Substitutions in an antibody Fv modelled against an archaeal Toprim domain-containing protein

The starting design is an antibody Fv that sits against a helix and the tail following it, at the C-terminal end of the target sequence shown. The target is a Toprim domain-containing protein from Archaea.

Target: MSLSRRKFDYILEHVKRLKELSMECPVIVEGARDEQALRAVGVEGEILKVQTAGSVVEFCEGIAARYDEVILFTDLDSAGKRIGKAVKKYLTDKGVKVDDNTAKRLMYALDTAEAENLSKRFEKACRRFRYP

Starting design: VH: QVQLQQPGTDLVKPGASVKLSCKASGYTFTSQTMHWVKQRPGQGLEWIGNIYPGNGASNQNEKFKNKATLTVDKSSSTAYMHLSSLTSEDSAVYYCAIPLESTLYWGQGTTLTVSS VL: DIVMTQSQKFMSTSVGDRVSVTCKASQNVEDDVAWYQQKPGQSPKALIYSASTRRSGVPDRFTGSGSGTDFTLTISDVQSEDLTEYFCEQIYRPTPTFGGGTKLEIK

Co-folded model of the target and the binder:
């Protein structure tokens, strides 16, 4: 499917929003390759990796103690959805606000289910539209 | 409709400088990067560089680093390319262009002749 | 810089024929290739982007194909107005580069 200018502007808007939100609350990813992809699109805020904890429960306990809001940026494949659903449920039960819509919108618009591919897809879109 | 207006010709002496213009209309000038491309007769096309009118950021082909300087005037929606120390190698058609539909939309070009 | 090579500078064809213009990149450029048509005395006009996607308004007889290093612009049912020059362009690296051009001539 060809990428329209309107869809590209939508992608740019949501990359900008992700960058702004990341300065106010942490972004949750699965592992280091996902973190690298988010850094490559310009996310400068705190990124927390599920894979650094011994369990999802341990990971979420650390977050609930420190943060009121998080951005959930896990993969959209079946394994990523299971992890994301567990994290979202736990954090929501503890009163933490979870934004998972920014990630879904970006990955859908860039035709990827994996966060680690986000930067490659975004860079290709930027080349197509000659965006500096 | 998008238009990129360039003077048709210019004649200059070797060693002089020239400032080529590209007046844009039909789109938001500050929203698109302006590109410059050189075409010599019988030669291919060479990308010179670009400039983003929104903030003045520019990129330039290393080959043209000491030859071409790109500027914009936002108030007149006009892009400029200054060419210095002109030689016969600079005789060419010079195009301005903007991205449109994932390719370049080109002005009609200015034919520059450097002649003694 | 990535070199884009159009090995045939001239190609002879006839109205109604099918002709293919080739372009080879010095390294993998994925599908980040565009094709332009330039008539004498005119500026280039874009035909194809992303190697195979026609711009709006470009006739169906123009088809782009290829990926990686080898790219082809095919013109089916050549018309008299198609007997002009064609360039490929890569935008994979920050300095875009163009092929040397291929002129289609009447046979």
């Amino acid at each position: 499917m060809s990428l329209s200018r309107r869809k590209f502007d939508y992608i740019l808007e949501h990359v900008k929003r992700l960058k702004e939100l990341s300065m106010e609350c942490p972004v949750i990813v699965e592992g280091a390759r996902d973190e690298q992809a988010l850094r490559a699109v310009g996310v400068e805020g705190e990124i927390l990796k599920v894979q650094t904890a011994g369990s999802v429960v341990e990971f979420c306990e650390g977050i609930a103690a420190r943060y009121d809001e998080v951005i959930l940026f896990t993969d959209l494949d079946s394994a990523g959805k299971r992890i994301g659903k567990a994290v979202k449920k736990y954090l929501t039960d503890k009163g933490v606000k979870v934004d998972d819509n920014t990630a879904k919108r970006l990955m859908y618009a860039l035709d990827t289910a994996e966060a680690e591919n986000l930067s490659k897809r975004f860079e290709k879109a930027c080349r197509r539209f000659r965006y500096p | 409709q998008v238009q990129l207006q360039q003077p048709g010709t210019d004649l200059v002496k070797p060693g002089a400088s020239v400032k080529l213009s590209c007046k844009a209309s039909g789109y938001t000038f500050t929203s698109q990067t302006m590109h410059w491309v050189k075409q010599r007769p019988g030669q291919g096309l060479e990308w010179i560089g670009n400039i983003y009118p929104g903030n003045g950021a520019s990129n330039q082909n290393e080959k043209f680093k000491n030859k071409a300087t790109l500027t914009v005037d936002k108030s007149s929606s006009t892009a400029y390319m200054h060419l210095s120390s002109l030689t016969s190698e600079d005789s060419a058609v010079y195009y301005c262009a903007i991205p449109l539909e994932s390719t370049l939309y080109w002005g009609q070009g200015t034919t520059l002749t450097v002649s003694s | 810089d990535i070199v884009m090579t159009q090995s045939q500078k001239f190609m002879s064809t006839s109205v109604g024929d099918r002709v293919s213009v080739t372009c080879k990149a010095s390294q993998n450029v994925e599908d980040d290739v565009a094709w332009y048509q330039q008539k004498p005395g005119q500026s280039p006009k874009a035909l194809i982007y992303s190697a195979s996607t026609r711009r709006s308004g470009v006739p169906d007889r123009f088809t782009g194909s290829g990926s990686g290093t080898d790219f082809t612009l095919t013109i089916s049912d050549v018309q008299s107005e198609d007997l002009t020059e064609y360039f490929c362009e890569q935008i994979y690296r920050p300095t875009p580069t163009f092929g040397g051009g291929t002129k289609l001539e009447i046979k």

All structures and outcomes here are computed, and no experiment supports them. Numbering is sequential along each chain, and binder residues are marked VH or VL.

At the start, target R130 forms a salt bridge with VL E89, hydrogen-bonds to VL Y36 and rests against VH H35, P99 and L104. The acidic run of VL E30, D31 and D32 pairs with target K124. VL E30 and D32 also reach target R127, which lies against VL Y92. This design is the current lead until a mutant outperforms it.

1. What do VH S31T, VL E30R and VL Y49G do together? VH S31 grazes target R5, VL E30 pairs with target K124 and R127, and the framework residue VL Y49 has no lasting contact. Prediction: The mutant underperforms in silico and is dropped. It cannot be placed on the target with confidence. An arginine facing basic residues could be repelled, but the other substitutions may share the blame.

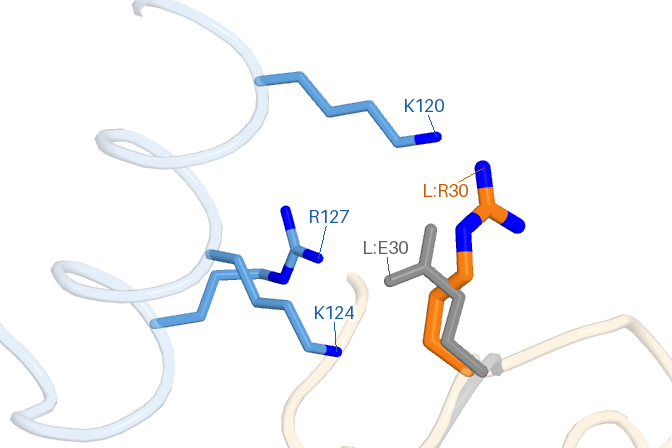
VL E30R is overlaid on the earlier design's pose near target K120, K124 and R127, with the old side chain gray, the new one orange and target residues blue. The close-ups each come from a single predicted structure, whose polar contacts are dashed; the text follows the consensus of the predictions, so the two can differ.

2. How does a mutant with VL D32T and Y92R fare? The aspartate forms salt bridges with target K124 and R127, and the tyrosine leans on R127. Prediction: The pair is predicted to be neutral, so the current lead stays. VL T32 touches target R127, while VL R92 brings a like charge close to it. The pose shifts, costing VL E30 and D31 their bridges to target K124 but adding VH contacts with target R5 and P132. These gains may offset the losses.

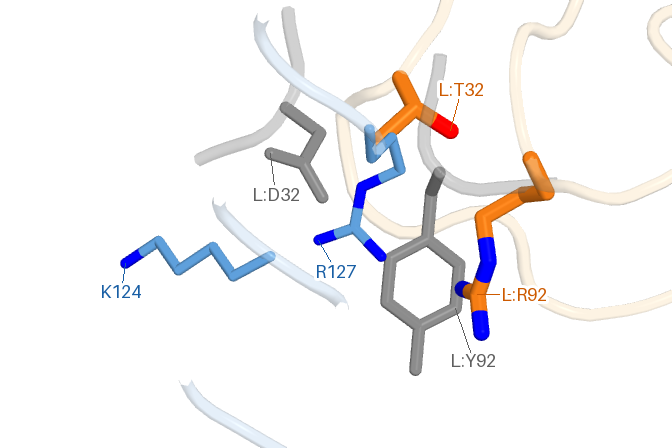
VL D32T and Y92R are shown with target K124 and R127.

3. What follows from VH P99Y, VH T103Q and VL S50I? VH P99 rests against target R130, VH T103 only brushes it, and VL S50 just reaches target R128. Prediction: The combination is computed to be unfavorable and is set aside. No reliable pose emerges. A bulky tyrosine might crowd the space around target R130, though its effect is not isolated.

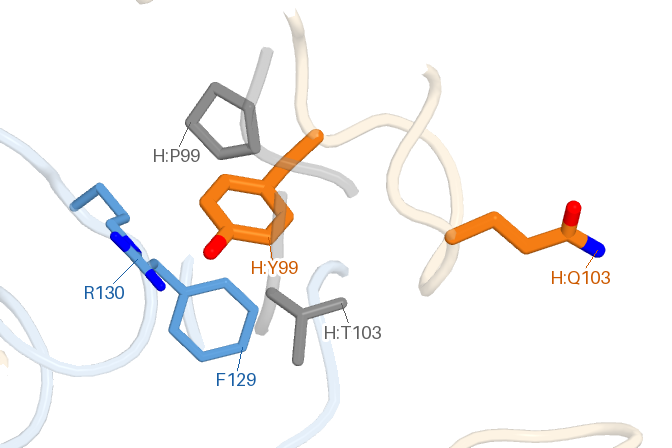
VH P99Y and T103Q are overlaid on the earlier design's pose beside target F129 and R130.

4. What does VL Y92V do, replacing the ring that lies against target R127? Prediction: It is predicted to be beneficial, and the mutant becomes the current lead. Valine keeps the contact with target R127. Across the interface, VH Y52 and the backbone of VH S31 gain hydrogen bonds to target R5, and VH T33 meets target P132. A compact, uncharged side chain may let the whole Fv settle more closely.

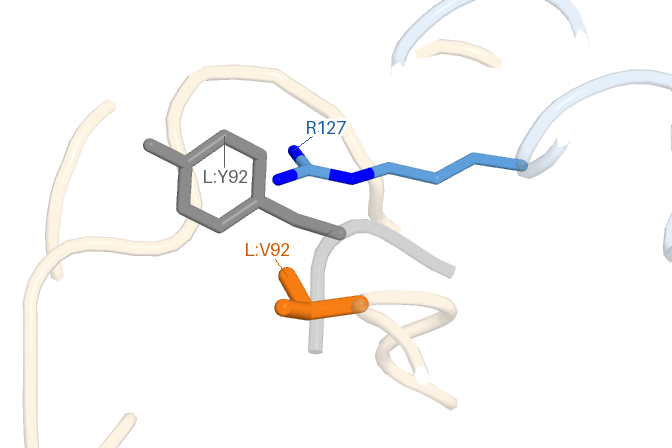
VL Y92V is shown with target R127.

5. What happens with VH S58N and VL R93L? VH S58 skims target P132. VL R93 forms a salt bridge with target E123, lies along C126 and R127, and hydrogen-bonds to the backbone of Y131 and P132. Prediction: The pair is predicted to be harmful and is not kept. VH N58 has no steady contact, VL L93 merely brushes target R127, and VH hydrogen bonds to target R5 and Y131 vanish. Losing the arginine's polar contacts is the likelier cause, although VH S58N may contribute.

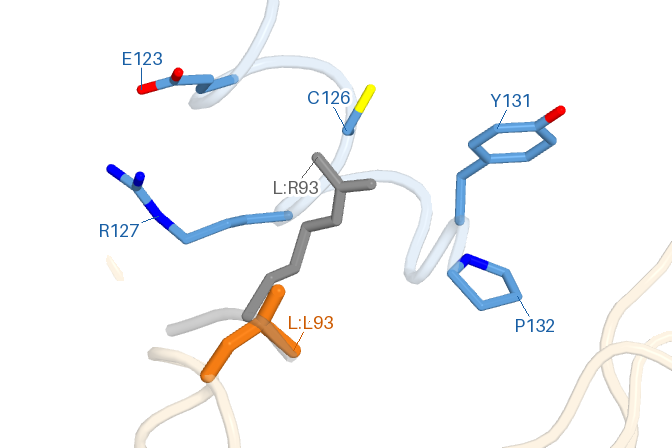
VL R93L is shown with target E123, C126, R127, Y131 and P132.

6. How do VH S31Y, Q32N and G54K compare with the current lead? VH Q32 and the backbone of VH S31 hydrogen-bond to target R5, while VH G54 has no regular partner. Prediction: This mutant outperforms in silico and takes over as the current lead. VH Y31 and N32 keep the bonds to target R5, and the tyrosine adds contact with target D9. VH K54 forms salt bridges with target D9 and E13, and VH Y52 trades its bond to target R5 for contact with L12. Lysine plausibly suits this acidic face of the N-terminal helix, but the credit belongs to the set.

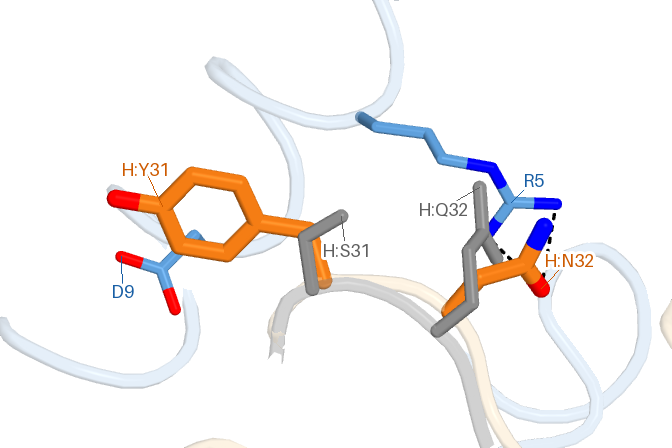
VH S31Y and Q32N are shown with target R5 and D9.

7. What is the effect of VL D32R, at an aspartate paired with target K124 and R127? Prediction: It is predicted to be strongly deleterious, and the aspartate stays. The arginine sits close to target R127, and neighbouring VL E30 loses its bridge to target K124. Threonine is tolerated here in mutant 2, alongside another substitution, so repulsion probably adds to the cost of losing the acid.

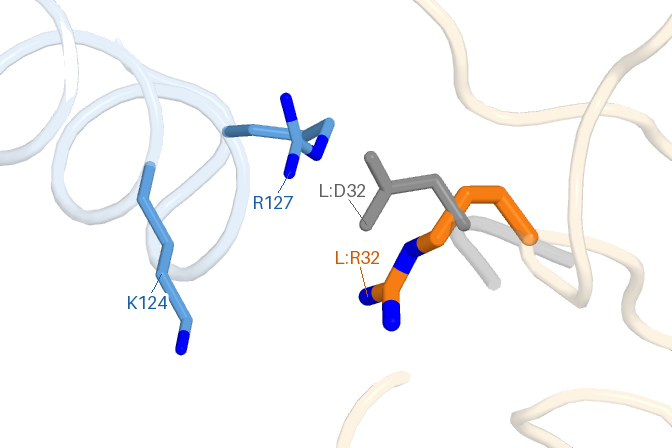
VL D32R is shown with target K124 and R127.

8. What does VL R93H do, where arginine spans target E123, C126, R127 and the backbone of Y131 and P132? Prediction: The mutant underperforms in silico by a wide margin and is discarded. Histidine makes no lasting contact, and nearby VL I91 and V92 lose touch with target R130 and R127, respectively. Being shorter and mostly uncharged, it probably cannot link the helix to the tail.

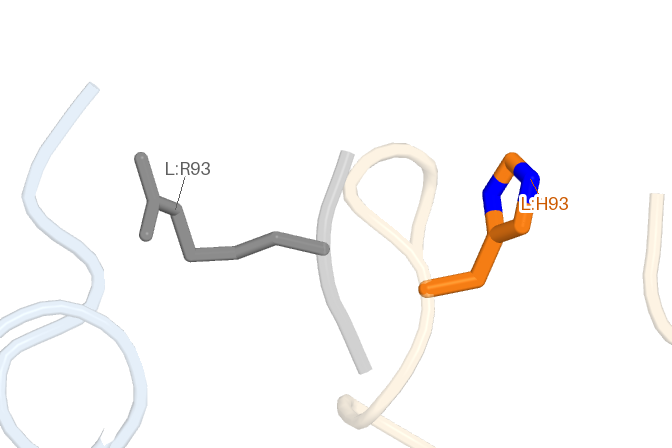
VL R93H is shown with the old binder overlaid on the new pose and no target residue near enough to draw.

9. How does VL R93S fare in place of that same arginine, which links target E123 to the tail? Prediction: Serine is computed to be highly unfavorable, leaving the current lead unchanged. It finds no steady partner, and the backbone of VH S102 loses its hydrogen bond to target R130. Polarity alone seems insufficient without arginine's reach and charge.

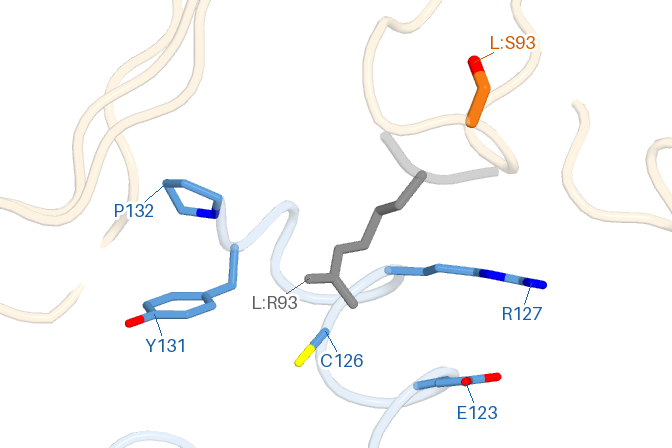
VL R93S is shown with target E123, C126, R127, Y131 and P132.

10. What comes of VH N50Y, where asparagine hydrogen-bonds to the backbone of target R130 and touches P132? Prediction: It is predicted to be very harmful and is dropped. Tyrosine still touches target P132 but lacks the backbone bond. New contacts form with target R128 and F129, while VH Y31 and Y52 lose contacts with target D9. The larger ring may push the Fv out of its earlier fit.

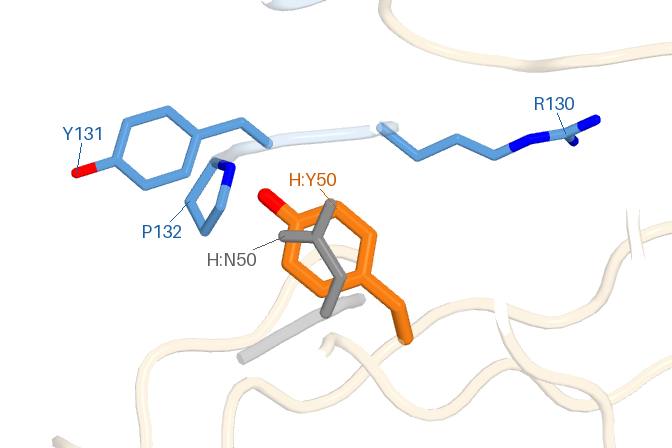
VH N50Y is shown with target R130, Y131 and P132.

11. What does VL V92R change, given that valine rests on target R127? Prediction: The mutant heavily underperforms in silico, so valine remains. The new positive charge lies near target R127. VL E30 loses its bridges to target K124 and R127, and VL R93 its bridge to target E123. Repulsion is a likely cause, but context seems to matter, since mutant 2 accommodates this arginine with VL D32T and a shifted pose.

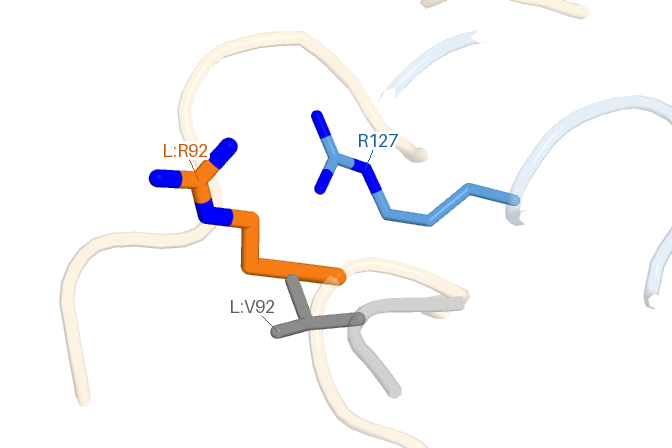
VL V92R is shown with target R127.

12. What results from VH Y31T, I51P and N55G? VH Y31 touches target D9 and bonds to R5 through its own backbone, VH I51 grazes target P132, and VH N55 hydrogen-bonds to target Y131. Prediction: The set is predicted to be severely deleterious and is not carried forward. Its placement is too uncertain to show new contacts. Useful side chains are removed, and proline could distort the strand leading into CDR-H2, but these effects cannot be separated.

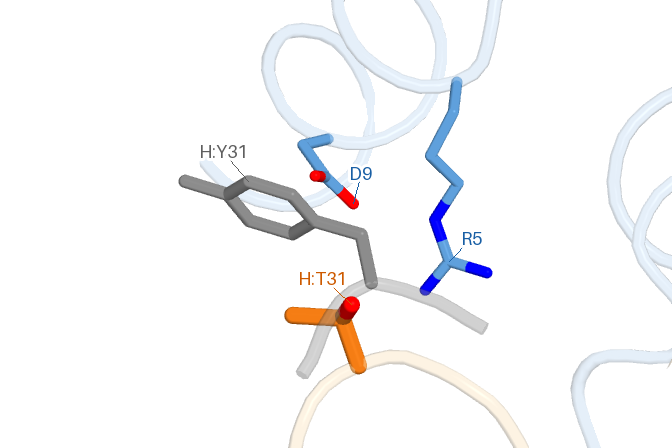
VH Y31T is shown with target R5 and D9.

13. How does VH P99G fare, when the proline lies against target R130 and its backbone bonds to target R5? Prediction: Glycine is predicted to be helpful and joins the current lead. The bond to target R5 persists, but the contact with R130 goes, as does the bond from VH N50 to that residue's backbone. The contacts do not explain the gain, though extra room or flexibility in CDR-H3 might.

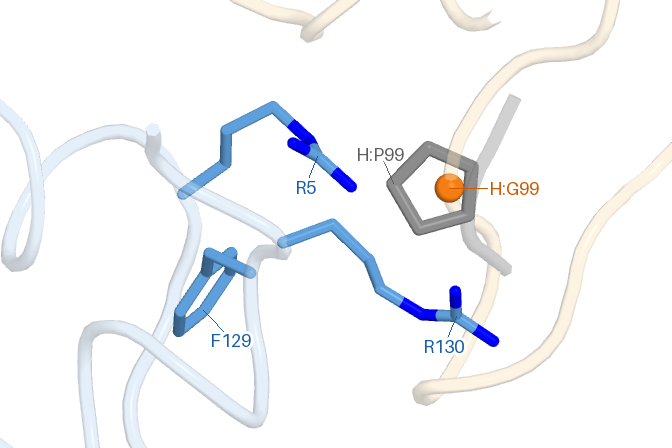
VH P99G is shown with target R5, F129 and R130.

14. What is the effect of VL E89D, at the glutamate that forms a salt bridge with target R130? Prediction: It is computed to be strongly unfavorable, and glutamate is retained. The mutant has no dependable pose. Aspartate carries the same charge but is one methylene shorter, which suggests that the acid needs its full length to reach target R130.

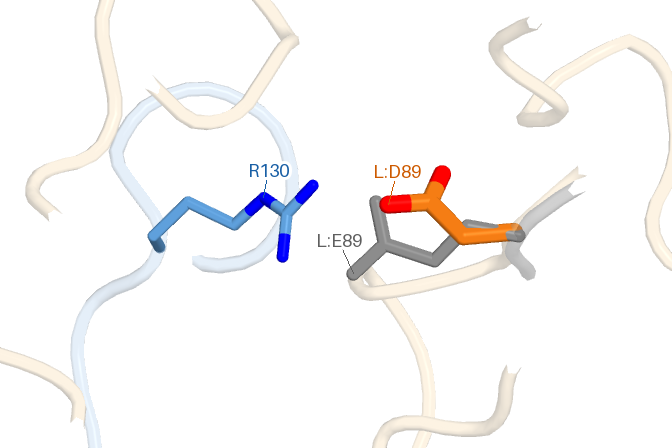
VL E89D is overlaid on the earlier design's pose beside target R130.

15. What happens with VH L104F, where leucine lies alongside target R130? Prediction: The mutant underperforms in silico and is passed over. Phenylalanine still touches target R130, and VH H35 gains a bond to that residue's backbone. However, VH T33 loses its own bond there, VH Y31 its bond to target R5, and VH K54 its bridge to target E13. The added bulk may nudge VH out of position.

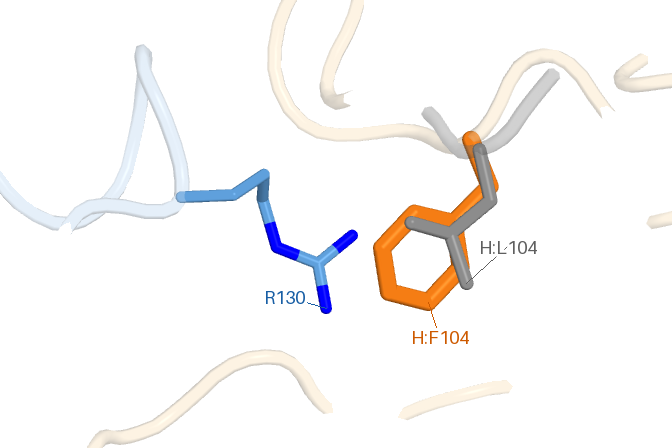
VH L104F is shown with target R130.

16. What does VL R93I do at the arginine that pairs with target E123, lies along C126 and R127, and bonds to the tail's backbone? Prediction: Isoleucine is predicted to be highly deleterious, so arginine stays. It makes no steady contact, although VH N50 regains its bond to the backbone of target R130. A short hydrophobic side chain apparently replaces neither arginine's long stem nor its charged tip.

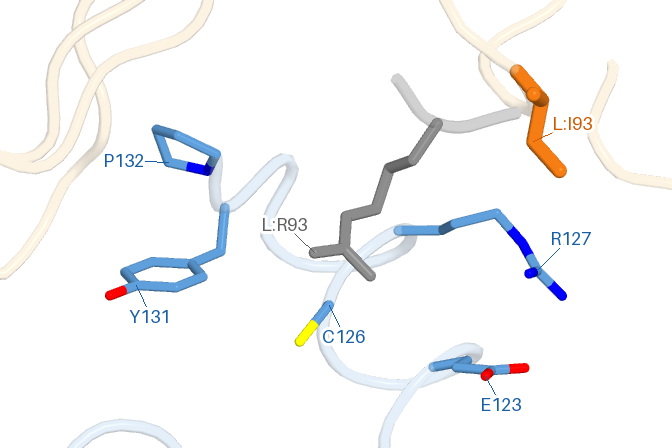
VL R93I is shown with target E123, C126, R127, Y131 and P132.

17. How do VH T28D and T33S fare together? VH T28 has no lasting contact, while VH T33 bonds to the backbone of target R130 and presses against R130 and P132. Prediction: The pair is computed to be favorable and enters the current lead. VH D28 forms a salt bridge with target R6. VH S33 keeps the backbone bond but sheds threonine's packing, and the bond from VH N50 to the same backbone returns. The new charge pair, the smaller side chain or both could be responsible.

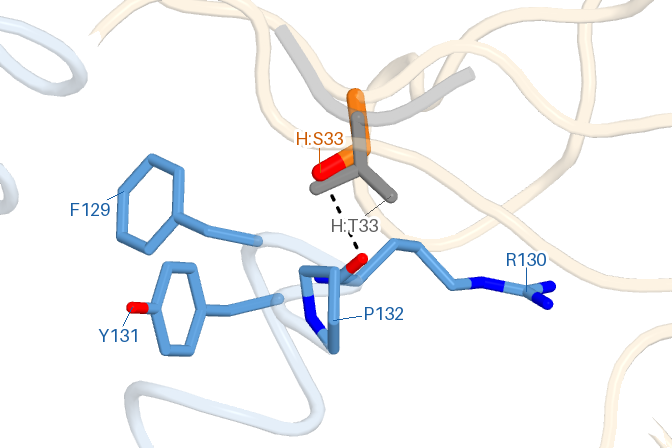
VH T33S is shown with target F129, R130, Y131 and P132.

Mutant 17 is the best design overall and far outperforms the starting design in silico, with a confidently predicted interface. It carries VH T28D, S31Y, Q32N, T33S, G54K and P99G, together with VL Y92V.

Final design: VH: QVQLQQPGTDLVKPGASVKLSCKASGYDFTYNSMHWVKQRPGQGLEWIGNIYPKNGASNQNEKFKNKATLTVDKSSSTAYMHLSSLTSEDSAVYYCAIGLESTLYWGQGTTLTVSS VL: DIVMTQSQKFMSTSVGDRVSVTCKASQNVEDDVAWYQQKPGQSPKALIYSASTRRSGVPDRFTGSGSGTDFTLTISDVQSEDLTEYFCEQIVRPTPTFGGGTKLEIK

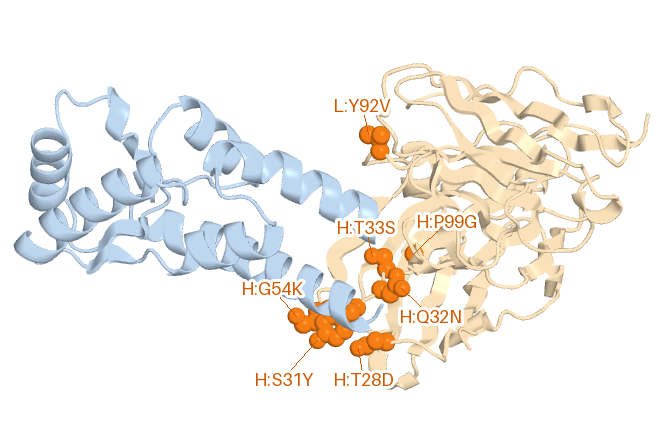
The whole final complex is shown with the target pale blue, the binder pale orange and the side chains that differ from the start as orange spheres.

What does this target want from a binder? The predictions favor a close fit around target R130, with the full reach of glutamate at VL 89, leucine at VH 104, glycine at VH 99, and small polar residues at VH 33 and 50 that bond to the target's backbone. Target K124 and R127 suit acids at VL 30 to 32 and a compact valine at VL 92. At VL 93, arginine ties target E123 to the tail and is favored over every replacement tried.

On the target's N-terminal helix, the favored designs set VH D28 against R6, VH N32 against R5, VH Y31 against R6 and D9, and VH K54 against D9 and E13, although none of these substitutions is tested alone. The predictions argue against adding positive charge beside target R127, shortening VL E89, replacing VL R93, or putting aromatic bulk at VH 50 or 104.